# Designing a minibinder against SixA

A tryptophan sits on a strand of the phosphohistidine phosphatase SixA from Gammaproteobacteria, with leucines and phenylalanines nearby and charged residues around them. What should a 71-residue minibinder offer such a surface?

The target sequence is: MIVYLVRHGIAEDRGMAIPDSDRALTTDGIQKMHRIVSGLQRLDVQPAAIWTSPLRRTRETAEILAAGLGVNAVRLCDSLAPASSLDAVCAGLAGAPDSVMVVGHQPDLGELASRLLFGGQQGDSLPFKKGAVAKITWKDGDPTGRSRLEWFLTPAQLRLLGRSGG

The starting binder is: MSITNRAYERFYEEARRRGIARRLVRSPSSASASPRVLAAFEELARAEGLRLYEIVDAEGRVLAYALDRER

Predicted complex (target, then binder):
């Protein structure tokens, strides 16, 4: 059982009247996310499905990931919205396919990782930068407190792996 | 340049309380990563001036990979 936790790419600042949920990825954020996908391909990242927060920036990130990783099953997951139910996310993972990629937000992703790895809250959570990815694994059933952190990479590290030869 | 030493310290502090150790990668382990993935991690380590470590439990099972400074 595998979950990849992904923080959405670089998004526009709130600006004047734009609702937070409608903030899109920037042009730079889109370009960097494509490079991150190339890095993930180097790491044999092949999720069977992508679950995304319903916010625009996470949906756009999920679409780039889906196209580059060849994933057809993309699902909106309200429990991944900011400050939603991490219990519902963990319950969903217990019944999930062999591998799933989850696109969400900080601090929720750091807290989710702590819950999966250690079963409880820690003072600090893993600090996902925008476009960072963690690979977490467990044997089967409920992942809570029974998971392992295989790797956790920054967006800069993933882009380094994804660069074309120079 | 690691992404955050402090967050890794807290994560590995909890792992250490569970009897988990880290060890320098000497040869590929088949448990958690393919040779292709390990080569990618070694490329990252070289590019950042870091070393590649395996985080292992008391039974020697690989739990994670980490990039960190040489001691």
């Amino acid at each position: 059982m595998i979950v990849y936790l992904v923080r959405h790419g670089i998004a526009e600042d709130r600006g004047m009247a734009i609702p937070d949920s409608d903030r899109a990825l920037t042009t730079d954020g889109i370009q960097k996310m494509h490079r991150i996908v190339s890095g993930l391909q180097r790491l044999d990242v092949q999720p069977a499905a992508i679950w995304t927060s319903p916010l625009r920036r996470t949906r756009e990130t999920a679409e780039i990931l889906a196209a580059g990783l060849g994933v057809n099953a993309v699902r909106l997951c309200d429990s991944l919205a900011p400050a939603s139910s991490l219990d519902a996310v963990c319950a969903g993972l217990a019944g999930a396919p062999d591998s799933v990629m989850v696109v969400g937000h900080q601090p929720d992703l750091g807290e989710l990782a702590s819950r999966l790895l250690f079963g409880g809250q820690q003072g600090d959570s893993l600090p996902f930068k925008k476009g960072a990815v963690a690979k977490i694994t467990w044997k089967d059933g409920d992942p809570t407190g029974r998971s392992r952190l295989e790797w956790f990479l920054t967006p800069a590290q993933l882009r380094l792996l994804g660069r074309s030869g120079g | 340049m690691s992404i955050t030493n402090r967050a890794y310290e807290r994560f590995y502090e909890e792992a250490r309380r569970r009897g988990i150790a880290r060890r320098l990668v000497r040869s590929p382990s088949s448990a958690s990563a393919s040779p292709r993935v390990l080569a990618a991690f070694e490329e990252l380590a070289r590019a950042e001036g870091l070393r590649l470590y395996e985080i292992v439990d008391a039974e020697g099972r690989v739990l994670a990979y980490a990039l960190d400074r040489e001691r």

Every structure and every change in binding described here is computed, and none is measured.

At the start, the binder's first helix lies against target F118, L149 and F152. Its second helix covers target L43, W151, L153, L160 and L161, and its third strand meets target L149. Each step mutates the best binder so far, which we call the template.

## 1. A7G, R18L and V37G

What's the verdict on A7G, R18L and V37G? Unfavourable, with weaker predicted binding.

In the template's first helix, A7 grazes target P127 and R18 rests on target F118, while V37 in the second helix meets target L43. The variant has no reliable pose, so its contacts are unknown. Glycine removes a side chain and tends to loosen a helix, which may matter here, but we cannot separate the three mutations.

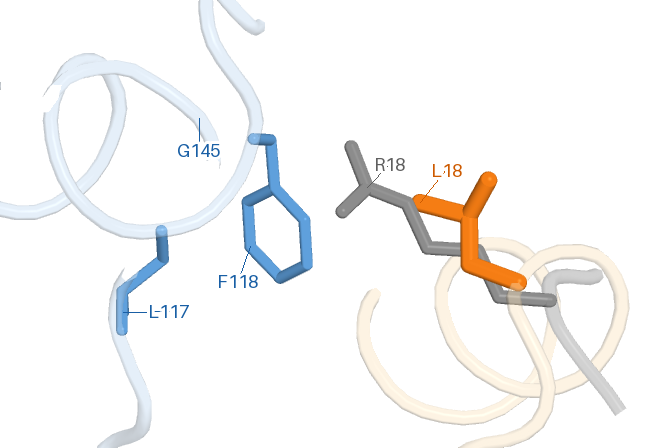
R18L near target L117, F118 and G145, with the variant laid onto the earlier pose, the old side chain in gray, the new one in orange and target residues in blue. These views use one predicted model apiece and draw its polar contacts as dashes; the discussion ignores those that don't recur across predictions.

## 2. R10L, E14R and L44Q

After R10L, E14R and L44Q, how well does this binder bind? Probably less well than before.

Binder R10 forms a salt bridge with target D124, and E14 just brushes target Q122. On the second helix, L44 nestles among target L153, Q157, L160 and L161. No dependable placement emerges for the variant. Leucine cannot make that salt bridge, and glutamine brings a polar group to a largely greasy patch, so either could contribute.

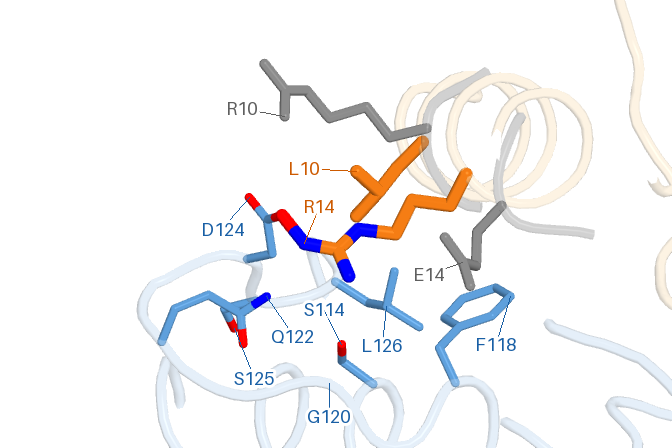
E14R and R10L, with target residues including F118, Q122 and D124.

## 3. I3A, Y8K and L44I

Would I3A, Y8K and L44I help or hurt the interaction? Neither, really, in the prediction, and the template stays.

Near the binder's N-terminus, A3 gives up slight contacts with target T154 and Q157. K8 loses the tyrosine's hydrogen bond to the backbone of target F152, yet lies against that residue and P127. I44 keeps target L153, Q157 and L161, while binder E43 picks up the L160 contact it drops. Lysine's long carbon chain and isoleucine's greasy branch seem to be passable substitutes.

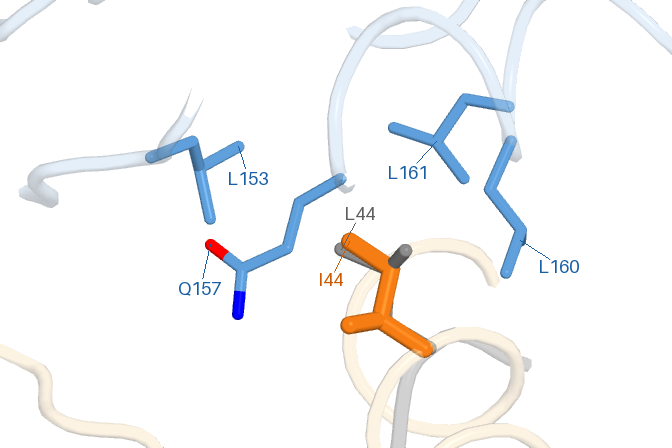
L44I among target L153, Q157, L160 and L161.

## 4. L63R

What's the verdict on L63R? Strongly favourable: predicted binding improves greatly, and this becomes the template.

On the binder's third strand, L63 only skims target R148, L149 and E150. R63 hydrogen-bonds to the backbone of target L117, G145 and S147. Arginine suits such a spot because its long side chain ends in a fan of donors that can reach backbone carbonyls.

The main chains of binder R63 and Y65 also pair with target L149, and binder A15 gains contact with target F118. Binder V62 loses its backbone bond to target R148, and F41 leaves target L153. With only one mutation, the credit belongs to arginine, which plausibly anchors the strand.

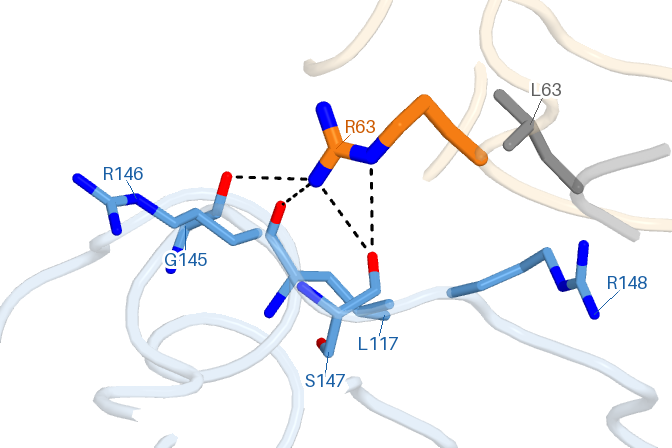
L63R beside target L117, G145, R146, S147 and R148.

## 5. R6E, F41L and E48Q

With R6E, F41L and E48Q, how well does the binder bind? Probably better than before, so all three are carried forward.

In the first helix, E6 touches target P127 more lightly than arginine did. In the second, L41 keeps target W151 and adds L43. E48 had only faint contact with target Q157 and L160, whereas Q48 lies against Q157 and hydrogen-bonds to it. An amide can both donate and accept, making it a natural partner for another glutamine.

Binder R36 loses its bond to the backbone of target Q41, and A47 leaves target L160. Which mutation supplies the gain is unresolved.

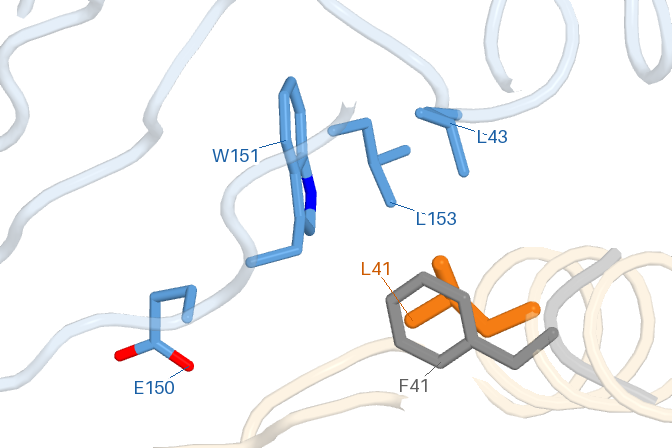
F41L with target L43, E150, W151 and L153.

## 6. I3T, L41Y and A64L

Would I3T, L41Y and A64L help or hurt? They are predicted to hurt badly.

Binder I3 is marginal, brushing target A156. L41, however, sits against target L43 and W151, and A64 on the third strand against target L149. The variant finds no convincing pose. Tyrosine may bring a hydroxyl where it has no partner, or leucine may crowd the paired strands.

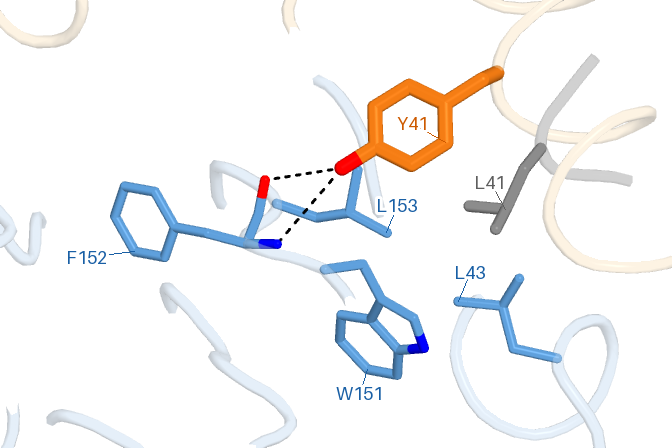
L41Y with target L43, W151, F152 and L153.

## 7. T4S, F11A and A64G

What's the verdict on T4S, F11A and A64G? Very unfavourable, with much weaker predicted binding.

Binder T4 has no lasting target contact, but F11 reaches from the first helix to target L117, F118 and L149. Alanine removes that ring, while glycine at 64 removes another contact surface for L149. The pose becomes uncertain. Stripping this hydrophobic cluster is a reasonable explanation, though neither loss is tested alone.

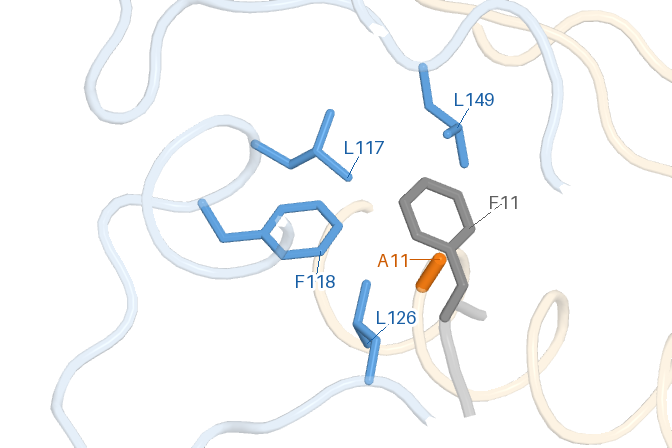
F11A facing target L117, F118, L126 and L149.

## 8. T4S, E14D and R63L

After T4S, E14D and R63L, how well does this binder bind? Probably far less well.

In this template, E14 lies against target F118, and R63 bonds to the backbone of target L117, G145 and S147. The variant cannot be placed with confidence. Leucine has no side-chain donors, and this reverses the gain of step 4, but shortening residue 14 could also contribute.

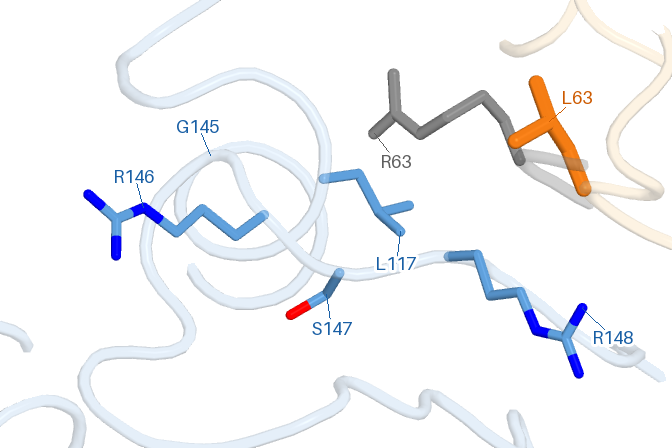
R63L beside target L117, G145, R146, S147 and R148.

## 9. F11Y, L41F and I55F

Would F11Y, L41F and I55F help or hurt? Help, according to the prediction, and they enter the template.

Y11 keeps the ring contacts with target L117, F118 and L149. The restored F41 meets target L43 and W151, as leucine did. Position 55, on the binder's second strand, has no steady target contact before or after.

The differences appear elsewhere. Binder S34 gains a hydrogen bond to target D44, R36 regains the backbone of target Q41, and A47 returns to target L160. Binder S32 loses a bond to target R148, and R63 its bond to target S147. A subtle reseating may be responsible, since the mutated residues' own contacts do not explain the gain.

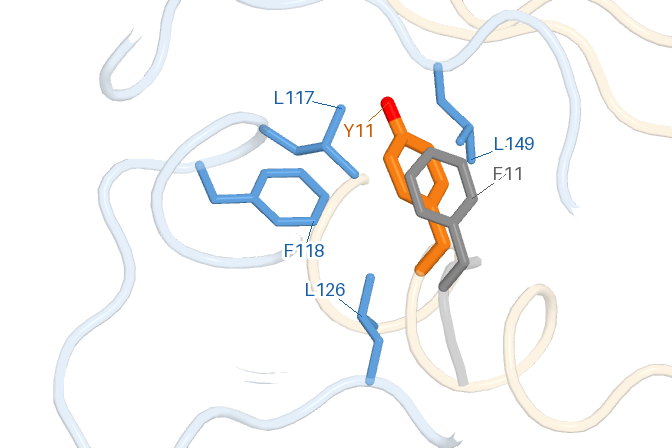
F11Y facing target L117, F118, L126 and L149.

## 10. E14D

What's the verdict on E14D alone? Sharply unfavourable: computed binding is much weaker.

Both glutamate and aspartate at this first-helix position lie against target F118, so the contacts leave the drop unexplained. Aspartate keeps the charge but is one methylene shorter and less comfortable in a helix, and either difference might matter. Notice that step 8 contained this mutation too, so its loss cannot be assigned entirely to R63L.

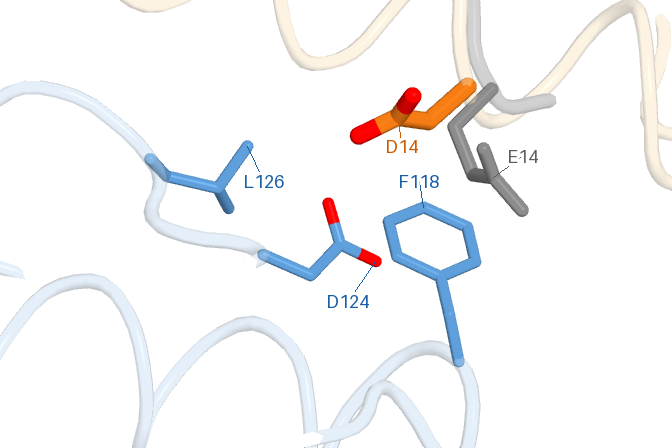
E14D near target F118, D124 and L126.

## 11. F41I, L44W and R63F

With F41I, L44W and R63F, how well does the binder bind? Probably much less well than before.

Binder F41 covers target L43 and W151, L44 fills the patch around target L153, L160 and L161, and R63 bonds to the backbone of target L117 and G145. No trustworthy pose remains. All three replacements are hydrophobic, but isoleucine changes the shape, tryptophan may be too bulky, and phenylalanine lacks arginine's donors.

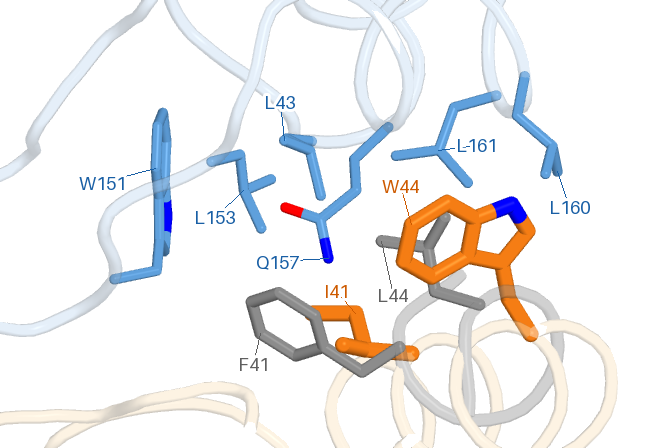
L44W and F41I near target L43, W151, L153, Q157, L160 and L161, with the variant laid onto the earlier pose.

## 12. Y8F, Q48A and L50Y

Would Y8F, Q48A and L50Y help or hurt? Hurt, by the prediction.

F8 still lies against target L149 and F152 but lacks the hydrogen bond to the F152 backbone. A48 abandons target Q157, although Y50, in a binder loop, now leans on it more than leucine did. Binder R10 gains target D124 and S125, while E6 loses target P127, Y11 loses target L149 and V37 loses target D44.

The missing hydrogen bonds may contribute. Recall, though, that step 3 gave up the one at position 8 with no net predicted cost.

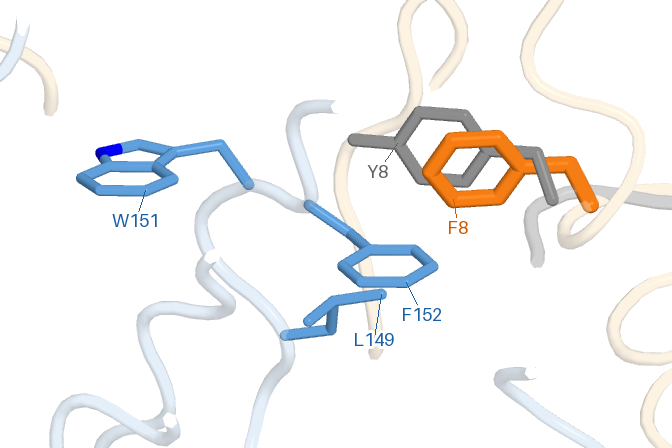
Y8F with target L149, W151 and F152.

## 13. Y11V, R18K and R63L

What's the verdict on Y11V, R18K and R63L? Unfavourable, with far weaker predicted binding.

The small V11 reaches target L149 but no longer L117 or F118. R18 had rested on target F118 and bonded to its backbone, whereas K18 bonds to the backbone of target L117. L63 keeps the main-chain pairing with target L149 and touches R148, but loses the bonds to L117 and G145.

Gains elsewhere, including a salt bridge from binder R10 to target D124, do not compensate. Strand pairing alone seems insufficient when the grip around target L117 and F118 is thinned.

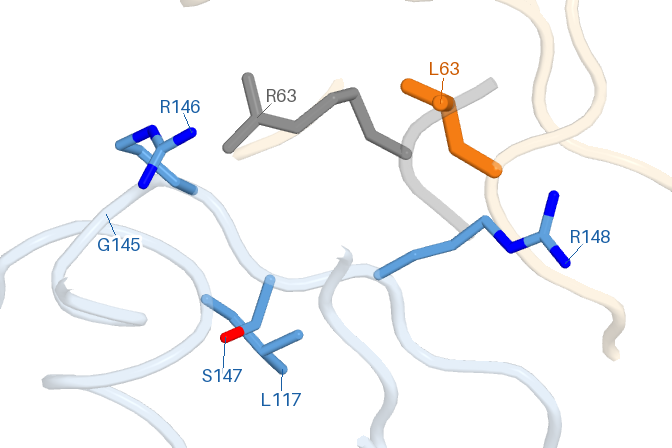
R63L beside target L117, G145, R146, S147 and R148.

## 14. Y8D, S34N and V62D

After Y8D, S34N and V62D, how well does this binder bind? Probably less well.

D8 hardly reaches target L149 and F152 and loses the backbone hydrogen bond. In the binder's loops, N34 preserves the bond to target D44, and D62 adds a salt bridge to target R148, which valine simply leaned on.

The pose shifts: binder A7 and R10 leave target P127 for other partners, and Y11 leaves target F118. A short, charged residue at 8 may cover this nonpolar surface poorly, unlike the longer lysine of step 3.

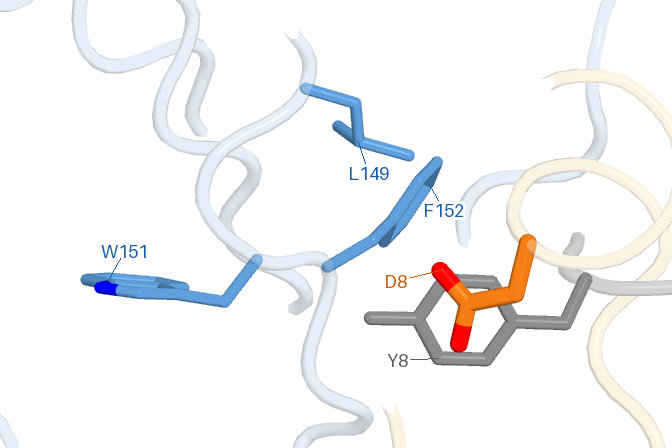
Y8D with target L149, W151 and F152.

## 15. A40G

Would A40G help or hurt? Neither, really: predicted binding is about the same, and alanine stays.

In the second helix, A40 rests its methyl group on target L161. G40 barely reaches it, while binder E43 gains contact with target L160. This small contact appears dispensable, or perhaps the new one offsets it.

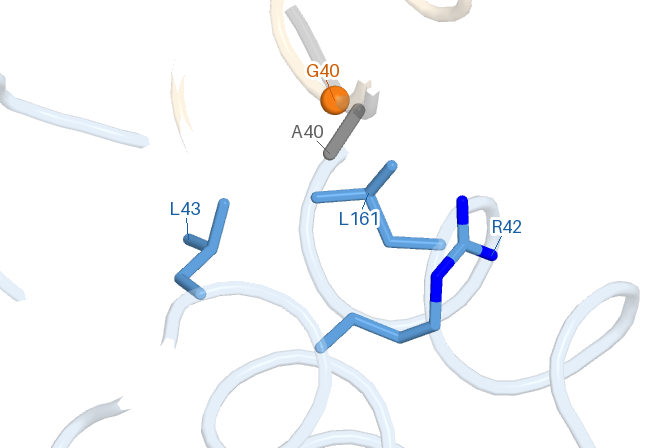
A40G near target R42, L43 and L161.

## 16. A47E

What's the verdict on A47E? Neutral. Predicted binding is essentially unchanged, and the template stays.

Alanine and glutamate both touch target L160 from the second helix. The position is probably open enough for glutamate's carbon chain to make the contact while its charge stays in water.

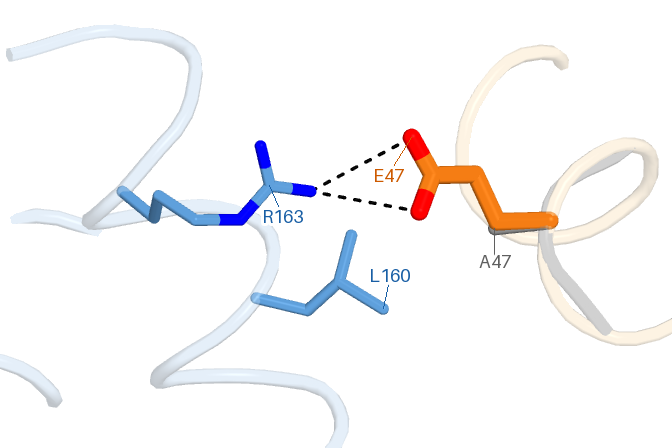
A47E near target L160 and R163.

## What the target wants

The best design comes from step 9 and carries R6E, F11Y, E48Q, I55F and L63R. It has a confidently modelled interface and is predicted to bind far better than the start.

Its sequence is: MSITNEAYERYYEEARRRGIARRLVRSPSSASASPRVLAAFEELARAQGLRLYEFVDAEGRVRAYALDRER

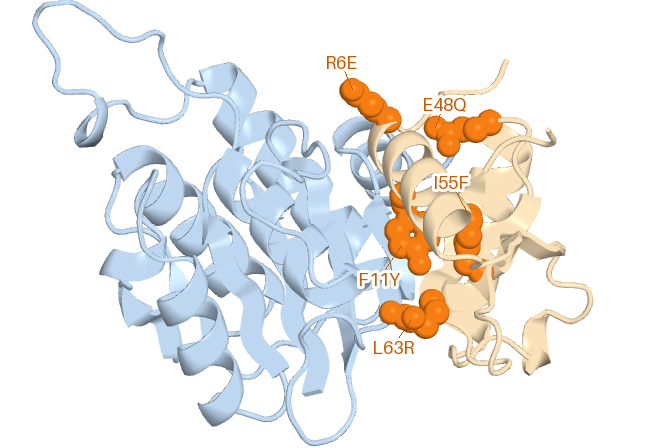
The whole final complex, with the target in pale blue, the binder in pale orange and side chains that differ from the start as orange spheres.

Most clearly, the predictions favour arginine at binder position 63, bonding to the backbone of target L117 and G145 from a strand paired with L149. They also favour glutamate over aspartate at 14, beside target F118.

The remaining preferences are inferred largely from combined mutations. The first helix does best with an aromatic ring at 11 against target L117, F118 and L149, tyrosine at 8 against F152, and arginine at 18 over F118. The second suits phenylalanine or leucine at 41 against target W151, leucine or isoleucine at 44 among the target's leucines, and glutamine at 48 for Q157. Alanine suits 64, while 40 tolerates glycine and 47 glutamate.

The predictions discourage small residues at 11, aspartate at 8 or 14, polar or very bulky residues at 44, and hydrophobic replacements for R63.